# Replacements in a minibinder against a Rhizobium DUF3077 protein

The target was a DUF3077 domain-containing protein from Rhizobium.

Target sequence: MNQLRLRVAIASRWRISPANCGDVFAAPNQRCQSMTDNTTADTDNEQQRLADLAEIGDVDLSQFVPGTFGCHEAMHTASLMLDMTDDHLLQHPAILADPEFYRLAGNVHEALFALYQAIGEKHLAD

Starting minibinder: SKEMEISGLEEMLRHQKKDYKRLKRRLDAMPKDSKDRDETEAKIEEAEESIEKYERKLEKARRA

Predicted starting complex, target first:
């Protein structure tokens, strides 16, 4: 199945479920709430994950679990992103010249490396 | 497949070794009394353990 058919099926399924629409598309005011509440940030991230999962709909997720070729594709994608960050962002004179830019680029690298390690620990396990 | 497993392990080792080198450079640039030395040293140890782990897995995969 091509990606176009998959995206149409996901969108139709998402719009028909009123409970999900209400919870997932909570008012923008929740985004403007204080960021001192870690429970709120975790809830927003989990709700966004569930919304994204519902959008892909009929995908056979068993083909993407660790050890499968689908997971290998995700791991390789993260590897390419790490290379772009290492070779282009962290080496870029505009980034190196500005302490704030370099700090932010370092945070991106750290998070991406952690994601890559997490995928690899499961995917490359015995 | 075996080829997929070996390729993934080789990529993982490359990234772990790059991270190790980056961490070593960071530690070498730190003042002796920096608060962050212990954290950086812990990350270096984690990188060394990961490299050893994946080198063993790669050797095993290549023999099988």
């Amino acid at each position: 199945m091509n990606q176009l058919r998959l995206r149409v099926a996901i969108a139709s399924r998402w719009r028909i479920s009123p409970a999900n629409c209400g919870d997932v598309f909570a008012a923008p005011n929740q985004r403007c709430q204080s960021m001192t509440d870690n429970t709120t940030a975790d809830t927003d991230n989990e709700q966004q994950r569930l919304a994204d999962l519902a959008e892909i709909g009929d995908v056979d997720l068993s083909q993407f679990v660790p050890g499968t070729f689908g997971c290998h594709e995700a791991m390789h994608t993260a590897s390419l992103m790490l290379d772009m960050t290492d070779d282009h962002l962290l080496q870029h004179p505009a980034i190196l010249a500005d302490p704030e830019f370099y700090r932010l680029a370092g945070n991106v690298h750290e998070a991406l490396f952690a994601l890559y390690q997490a995928i690899g620990e499961k995917h490359l396990a015995d | 497949s075996k080829e997929m497993e070996i390729s993934g392990l080789e990529e993982m080792l490359r990234h772990q070794k790059k991270d190790y080198k980056r961490l070593k450079r960071r530690l070498d640039a730190m003042p002796k009394d920096s608060k962050d030395r212990d954290e950086t040293e812990a990350k270096i140890e984690e990188a060394e353990e990961s490299i050893e782990k994946y080198e063993r897995k790669l050797e095993k995969a290549r023999r099988a």

All structures and changes in binding described here came from prediction, not measurement.

## Step 1: G8Y and E11H

With G8Y and E11H in the binder's first helix, the design ranked far worse than the start. Gly8 had only grazed target Met75 and Leu124, while Glu11 had hydrogen-bonded to target His76 and rested against Ser79. The variant could not be placed reliably. A tyrosine may have been too large for the space left by glycine, but neither replacement was tested alone.

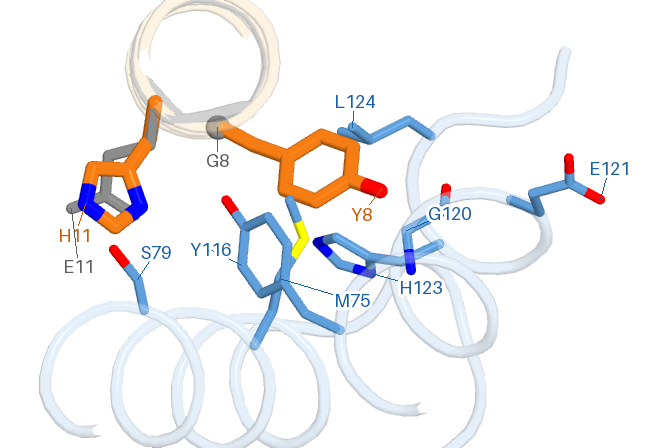
G8Y and E11H laid onto the earlier pose, with old side chains gray, new ones orange and target residues, including Met75, Ser79 and Leu124, blue. Throughout, dashed lines are the polar contacts of just the one model drawn; the text follows the consensus of the predictions, so the two can differ.

## Step 2: E11Y and R22D

Combining E11Y with R22D also ranked far worse, and the starting design remained the current lead. These first-helix replacements removed the side chains that hydrogen-bonded to target His76 and Tyr102, respectively. No dependable pose emerged. Swapping a positive charge for a negative one may have been unfavorable against this acid-rich surface.

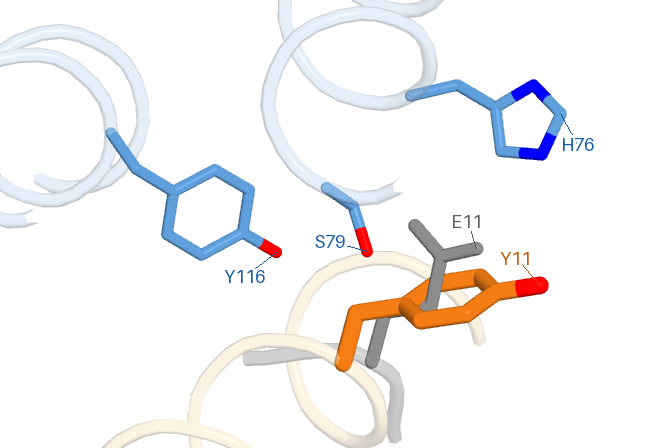
E11Y with target His76, Ser79 and Tyr116.

## Step 3: G8D, M12Y and E45R

Computed binding went up with G8D, M12Y and E45R, and this variant became the current lead. Where glycine had offered no side chain, Asp8 hydrogen-bonded to target His72 and His123, whose rings can donate hydrogen bonds to a carboxylate. Tyr12 kept methionine's contacts with target Met75, Tyr116, Gly120 and Leu124, including the backbone hydrogen bond to Tyr116, and also reached Gln117. Position 45, in the second helix, had no lasting contact before or after. The gain probably came from the first helix, though it could not be divided between the replacements.

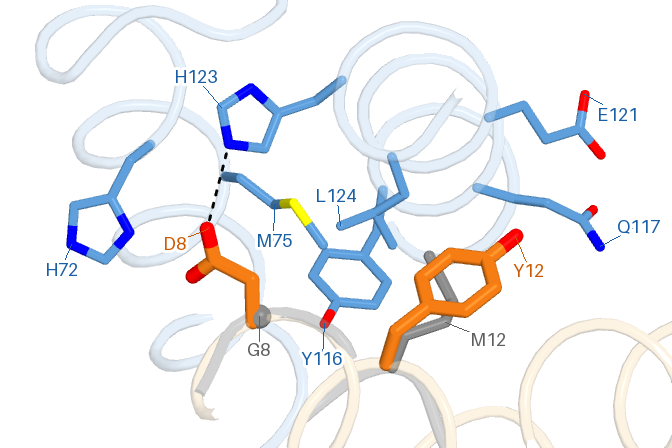
M12Y and G8D among target His72, Met75, Tyr116, Gln117, His123 and Leu124.

## Step 4: Y12K and H15R

Y12K with H15R ranked far worse than the current lead. Tyr12 had occupied a largely nonpolar patch, and binder His15 had hydrogen-bonded to target Ser79 while lying against Leu82 and Tyr116. The variant's position on the target was uncertain. Long, charged side chains were plausibly poor substitutes for these rings, since burying a charge is costly.

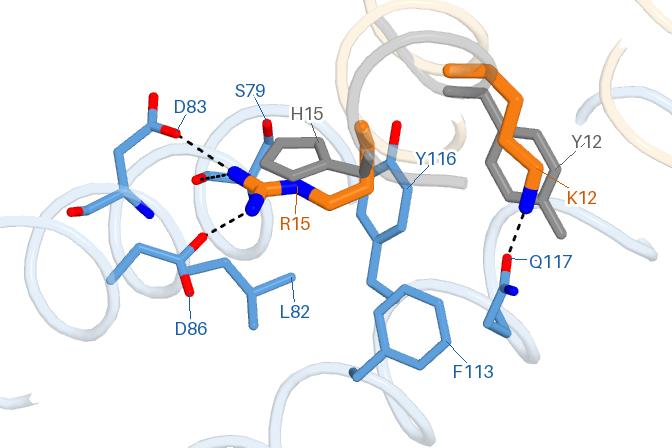
H15R and Y12K near target Ser79, Leu82, Phe113 and Tyr116.

## Step 5: R14Q and H15E

The modelled interface deteriorated with R14Q and H15E, both in the first helix. Gln14 lost arginine's salt bridge to target Asp83. Glu15 still touched target Leu82 and Tyr116, but gave up the Ser79 hydrogen bond and brought negative charge close to Asp83 and Asp86. Binder Glu11 gained a hydrogen bond to target Tyr116, which apparently did not offset the poorer charge match.

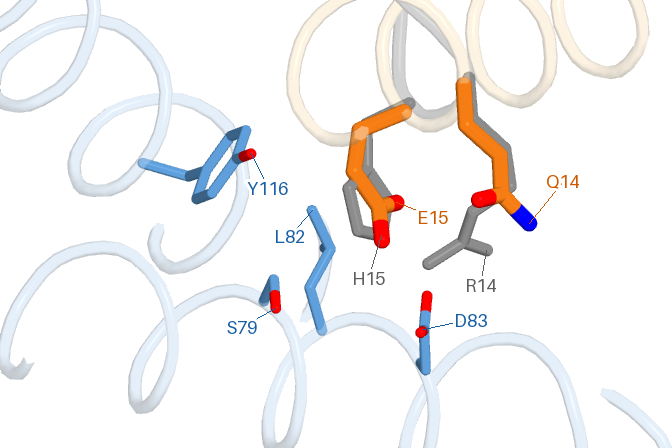
H15E and R14Q beside target Ser79, Leu82, Asp83 and Tyr116.

## Step 6: D19F and K43R

Predicted affinity was higher with D19F and K43R, and both were carried forward. Asp19, in the first helix, had touched target Phe113, whereas Phe19 spread across His109, Glu110 and Phe113. In the second helix, Lys43 had only brushed target Glu110 in the current lead, but Arg43 formed a salt bridge with it, as did binder Arg26. Removing a negative charge near Glu110 and adding a ring beside Phe113 may both have helped.

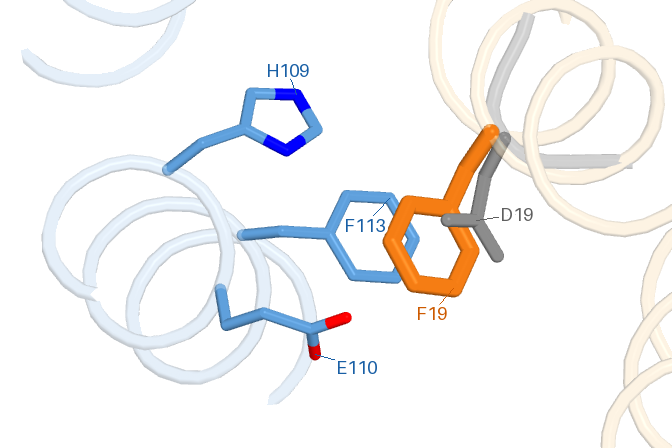
D19F with target His109, Glu110 and Phe113.

## Step 7: E5R and S7F

E5R and S7F, near the start of the first helix, ranked better and gave a new current lead. Neither original residue had engaged the target consistently. Arg5 hydrogen-bonded to the backbone of target Leu124, and Phe7 lay against His72 and His76, whose flat rings suit an aromatic partner. Binder Asp8 also reached target Met75. These additions seemed to outweigh a cost at binder Glu11, which lost its His76 hydrogen bond and sat near the like-charged Asp83 of the target.

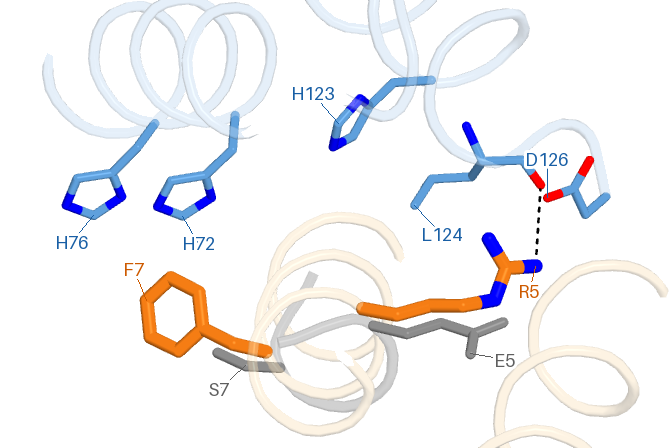
E5R and S7F with target His72, His76 and Leu124.

## Step 8: R5F and E46K

Computed binding was essentially unchanged by R5F and E46K, so the current lead was kept. Phe5 traded arginine's backbone hydrogen bond for nonpolar contact with the same target residue, Leu124, suggesting that either interaction could serve. Position 46, in the second helix, stayed out of the interface.

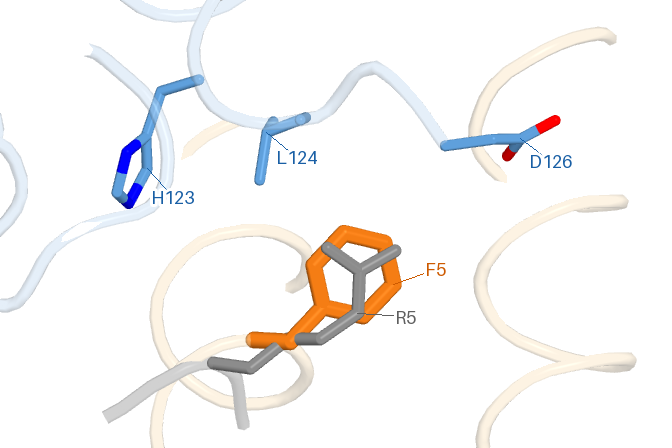
R5F near target His123, Leu124 and Asp126.

## Step 9: D8Y and L9W

Predicted affinity was much lower with D8Y and L9W. Tyr8 kept a hydrogen bond to target His72 but lost His123 and Met75, while Trp9 touched Leu124 as leucine had. The binder shifted: its Met4 and Phe7 left target His72, and its Arg5 lost the backbone hydrogen bond. A new contact between binder Arg22 and target Leu90 appeared further along. The larger neighboring rings probably crowded the start of the helix out of place.

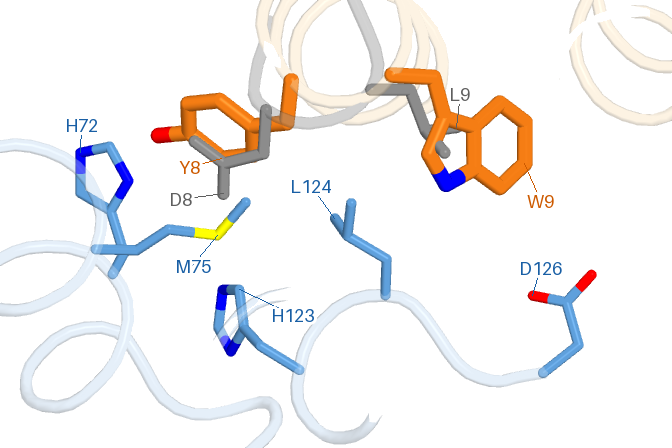
D8Y and L9W with target His72, Met75, His123 and Leu124.

## Step 10: D8A and R43K

The variant carrying D8A and R43K ranked worse. Ala8 could not hydrogen-bond to the target histidines and made only glancing contact. Lys43 did not maintain the salt bridge to target Glu110, and binder Phe19 and Arg26 lost that residue too. The hydrogen bond from binder Gln16 to target Gln117 also disappeared. With losses at separate sites, neither replacement could be singled out.

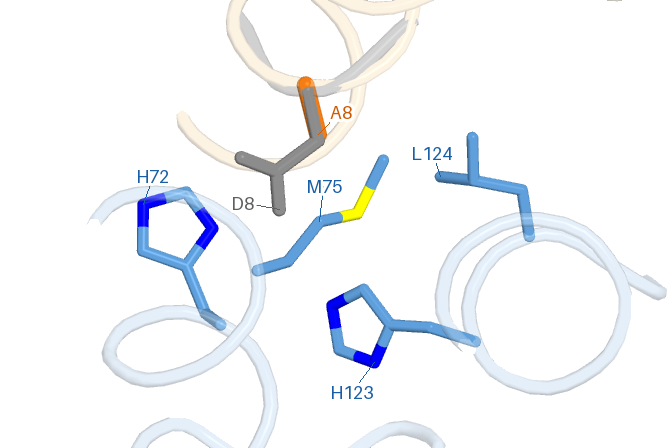
D8A among target His72, Met75, His123 and Leu124.

## Step 11: M4E and D8G

Computed binding went down with M4E and D8G. Met4 had covered target Phe69 and His72, whereas Glu4 touched only Phe69. Gly8 gave up the hydrogen bonds to the target histidines, the pose moved, and binder Gln16 lost its bond to target Gln117. Both replacements withdrew contact from His72, which likely loosened this end of the helix.

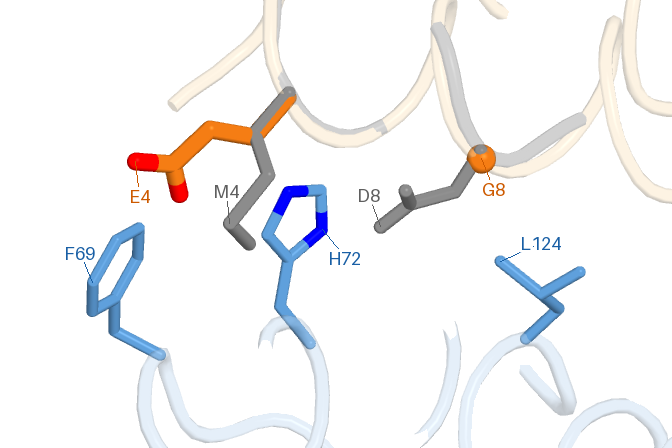
D8G and M4E with target Phe69, His72 and Leu124, the old binder laid onto the new pose.

## Step 12: D8Q and F19S

D8Q together with F19S ranked far worse. Gln8 preserved the hydrogen bonds to target His72 and His123, although its packing moved to Leu124. The small Ser19 retained only target Phe113, and binder Lys18 lost its salt bridge to target Asp87. Lost bulk at position 19 was a plausible cause, as was the missing charge at position 8.

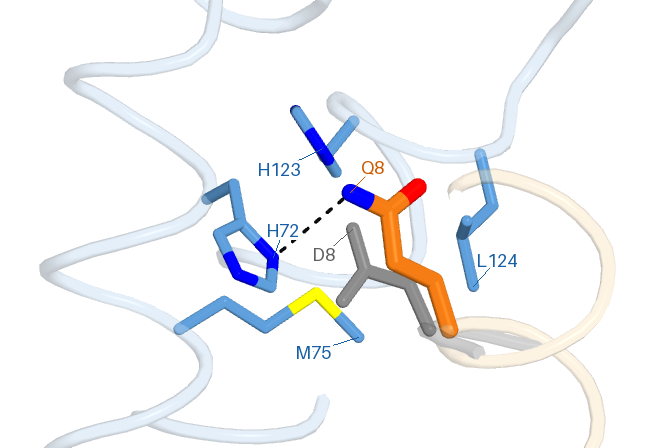
D8Q beside target His72, Met75, His123 and Leu124.

## Step 13: K18V and E39Y

With K18V and E39Y, predicted affinity was lower. Lys18, in the first helix, had formed salt bridges with target Asp83, Asp86 and Asp87, while the short, uncharged valine scarcely reached Asp86. Position 39, in the second helix, made no persistent contact either way, so the lost charge pairing was the likelier explanation.

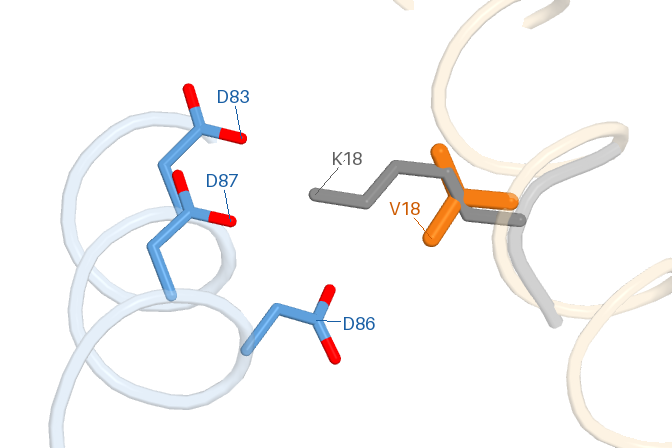
K18V facing target Asp83, Asp86 and Asp87.

## Step 14: Y12D and Y54E

The modelled interface deteriorated when Y12D and Y54E were combined. Asp12 kept the backbone hydrogen bond to target Tyr116 and contact with Leu124, but lost the rest of tyrosine's packing. Glu54, in the second helix, no longer touched target Leu124. In the shifted pose, Asp12 formed a salt bridge with target Arg13, which apparently could not make up for the lost nonpolar cover.

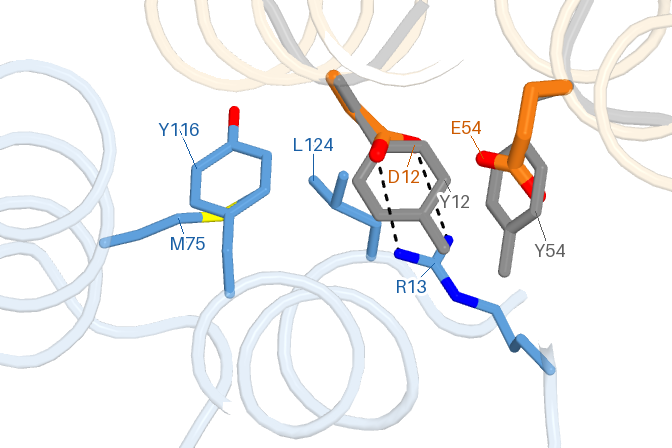
Y12D and Y54E with target Arg13, Met75, Tyr116 and Leu124, the old binder laid onto the new pose.

## Step 15: R5S, D8T and R43Q

Computed binding fell sharply with R5S, D8T and R43Q. Ser5 no longer reached the backbone of target Leu124, Thr8 hydrogen-bonded to His72 but not His123, and neutral Gln43 lost Glu110. Binder Met4 and Phe7 also came away from target Phe69 and His72, respectively. Binder Glu11 recovered its bond to target His76, but the accumulated losses seemed to dominate.

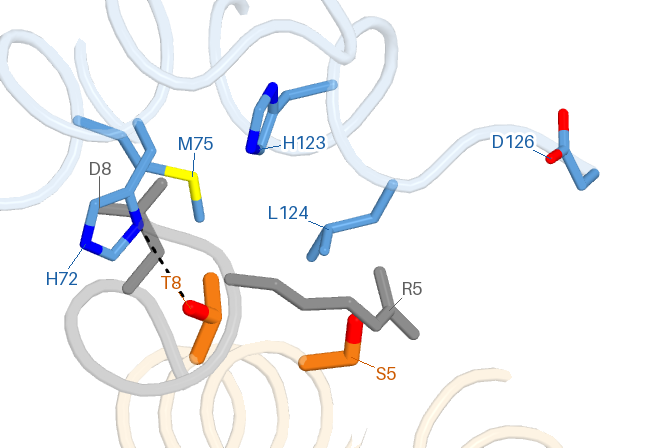
D8T and R5S near target His72, Met75, His123 and Leu124.

## Step 16: F7L, R26S and R43Q

F7L, R26S and R43Q ranked worse than the current lead. Leu7 did not reproduce phenylalanine's contact with target His72 and His76. Ser26 and Gln43 removed the salt bridges that the binder's helices had made with target Glu110. Binder Glu11 again bonded to target His76, but this apparently did not compensate for the missing ring and charges.

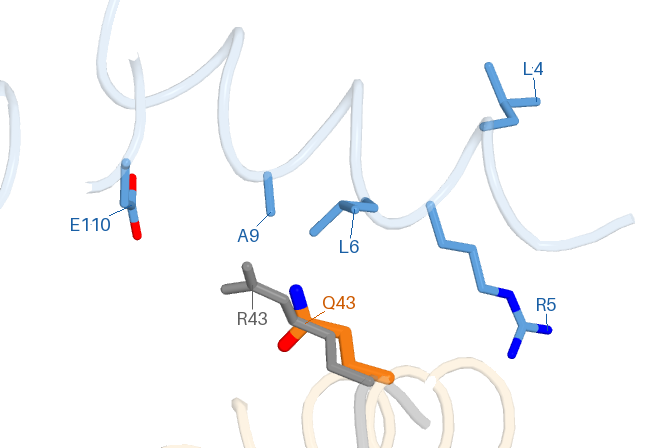
R43Q with target Glu110 and residues Leu4, Arg5, Leu6 and Ala9 of the target.

## Step 17: L9M and F19M

Predicted affinity stayed about level with L9M and F19M, and neither was adopted. Met9 touched target Leu124 as leucine had, and Met19 kept His109 and Phe113 but not Glu110. Binder Tyr12, Lys53 and Tyr54 gained polar contacts with target Glu121, while binder Gln16 lost its bond to target Gln117. A sizeable nonpolar side chain seemed sufficient at position 19, although the new contacts may have masked a loss.

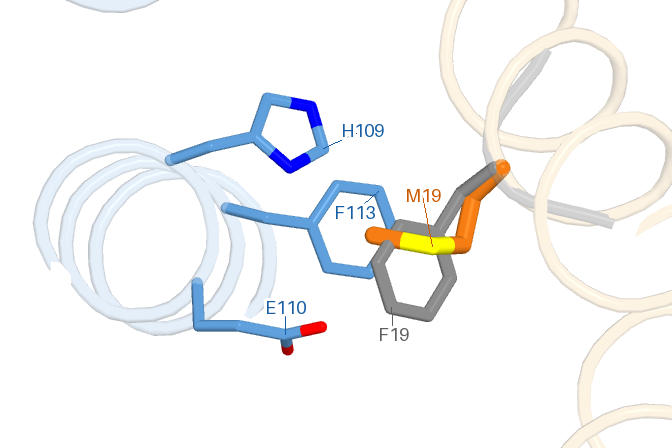
F19M with target His109, Glu110 and Phe113.

## The resulting design

The best design was the lead from step 7, carrying E5R, S7F, G8D, M12Y, D19F, K43R and E45R. It ranked far better than the start, and its interface was predicted with confidence.

Final sequence: SKEMRIFDLEEYLRHQKKFYKRLKRRLDAMPKDSKDRDETEARIREAEESIEKYERKLEKARRA

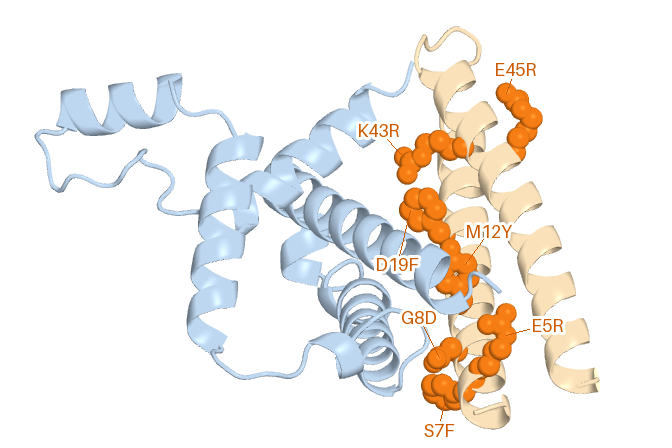
The whole final complex, with the target pale blue, the binder pale orange and side chains that differ from the start as orange spheres.

## What this target wants from a binder

The predictions favored an interface carried mainly by the binder's first helix, though replacements were always tested in groups and individual preferences remain inferences. Near its start, they favored Met4 against target Phe69 and His72, an aromatic residue at 7 against His72 and His76, and aspartate at 8 between His72 and His123. Target Leu124 accepted arginine or phenylalanine at binder position 5 and leucine or methionine at 9, with binder Tyr54 alongside.

In the middle, the models preferred tyrosine at 12 over target Met75, Tyr116 and Gly120, histidine at 15 beside Ser79 and Leu82, and phenylalanine or methionine at 19 against His109 and Phe113. They favored positive charges opposite the target's acids: binder Arg14 and Lys18 at the Asp83, Asp86 and Asp87 cluster, and binder Arg26 and Arg43 at Glu110. Binder Arg22 supplied a hydrogen bond to target Tyr102.

The predictions argued against bulky rings at binder positions 8 and 11, charged residues at 12 and 15, a small polar residue at 19, and removing the positive charges that face the target's acidic patches.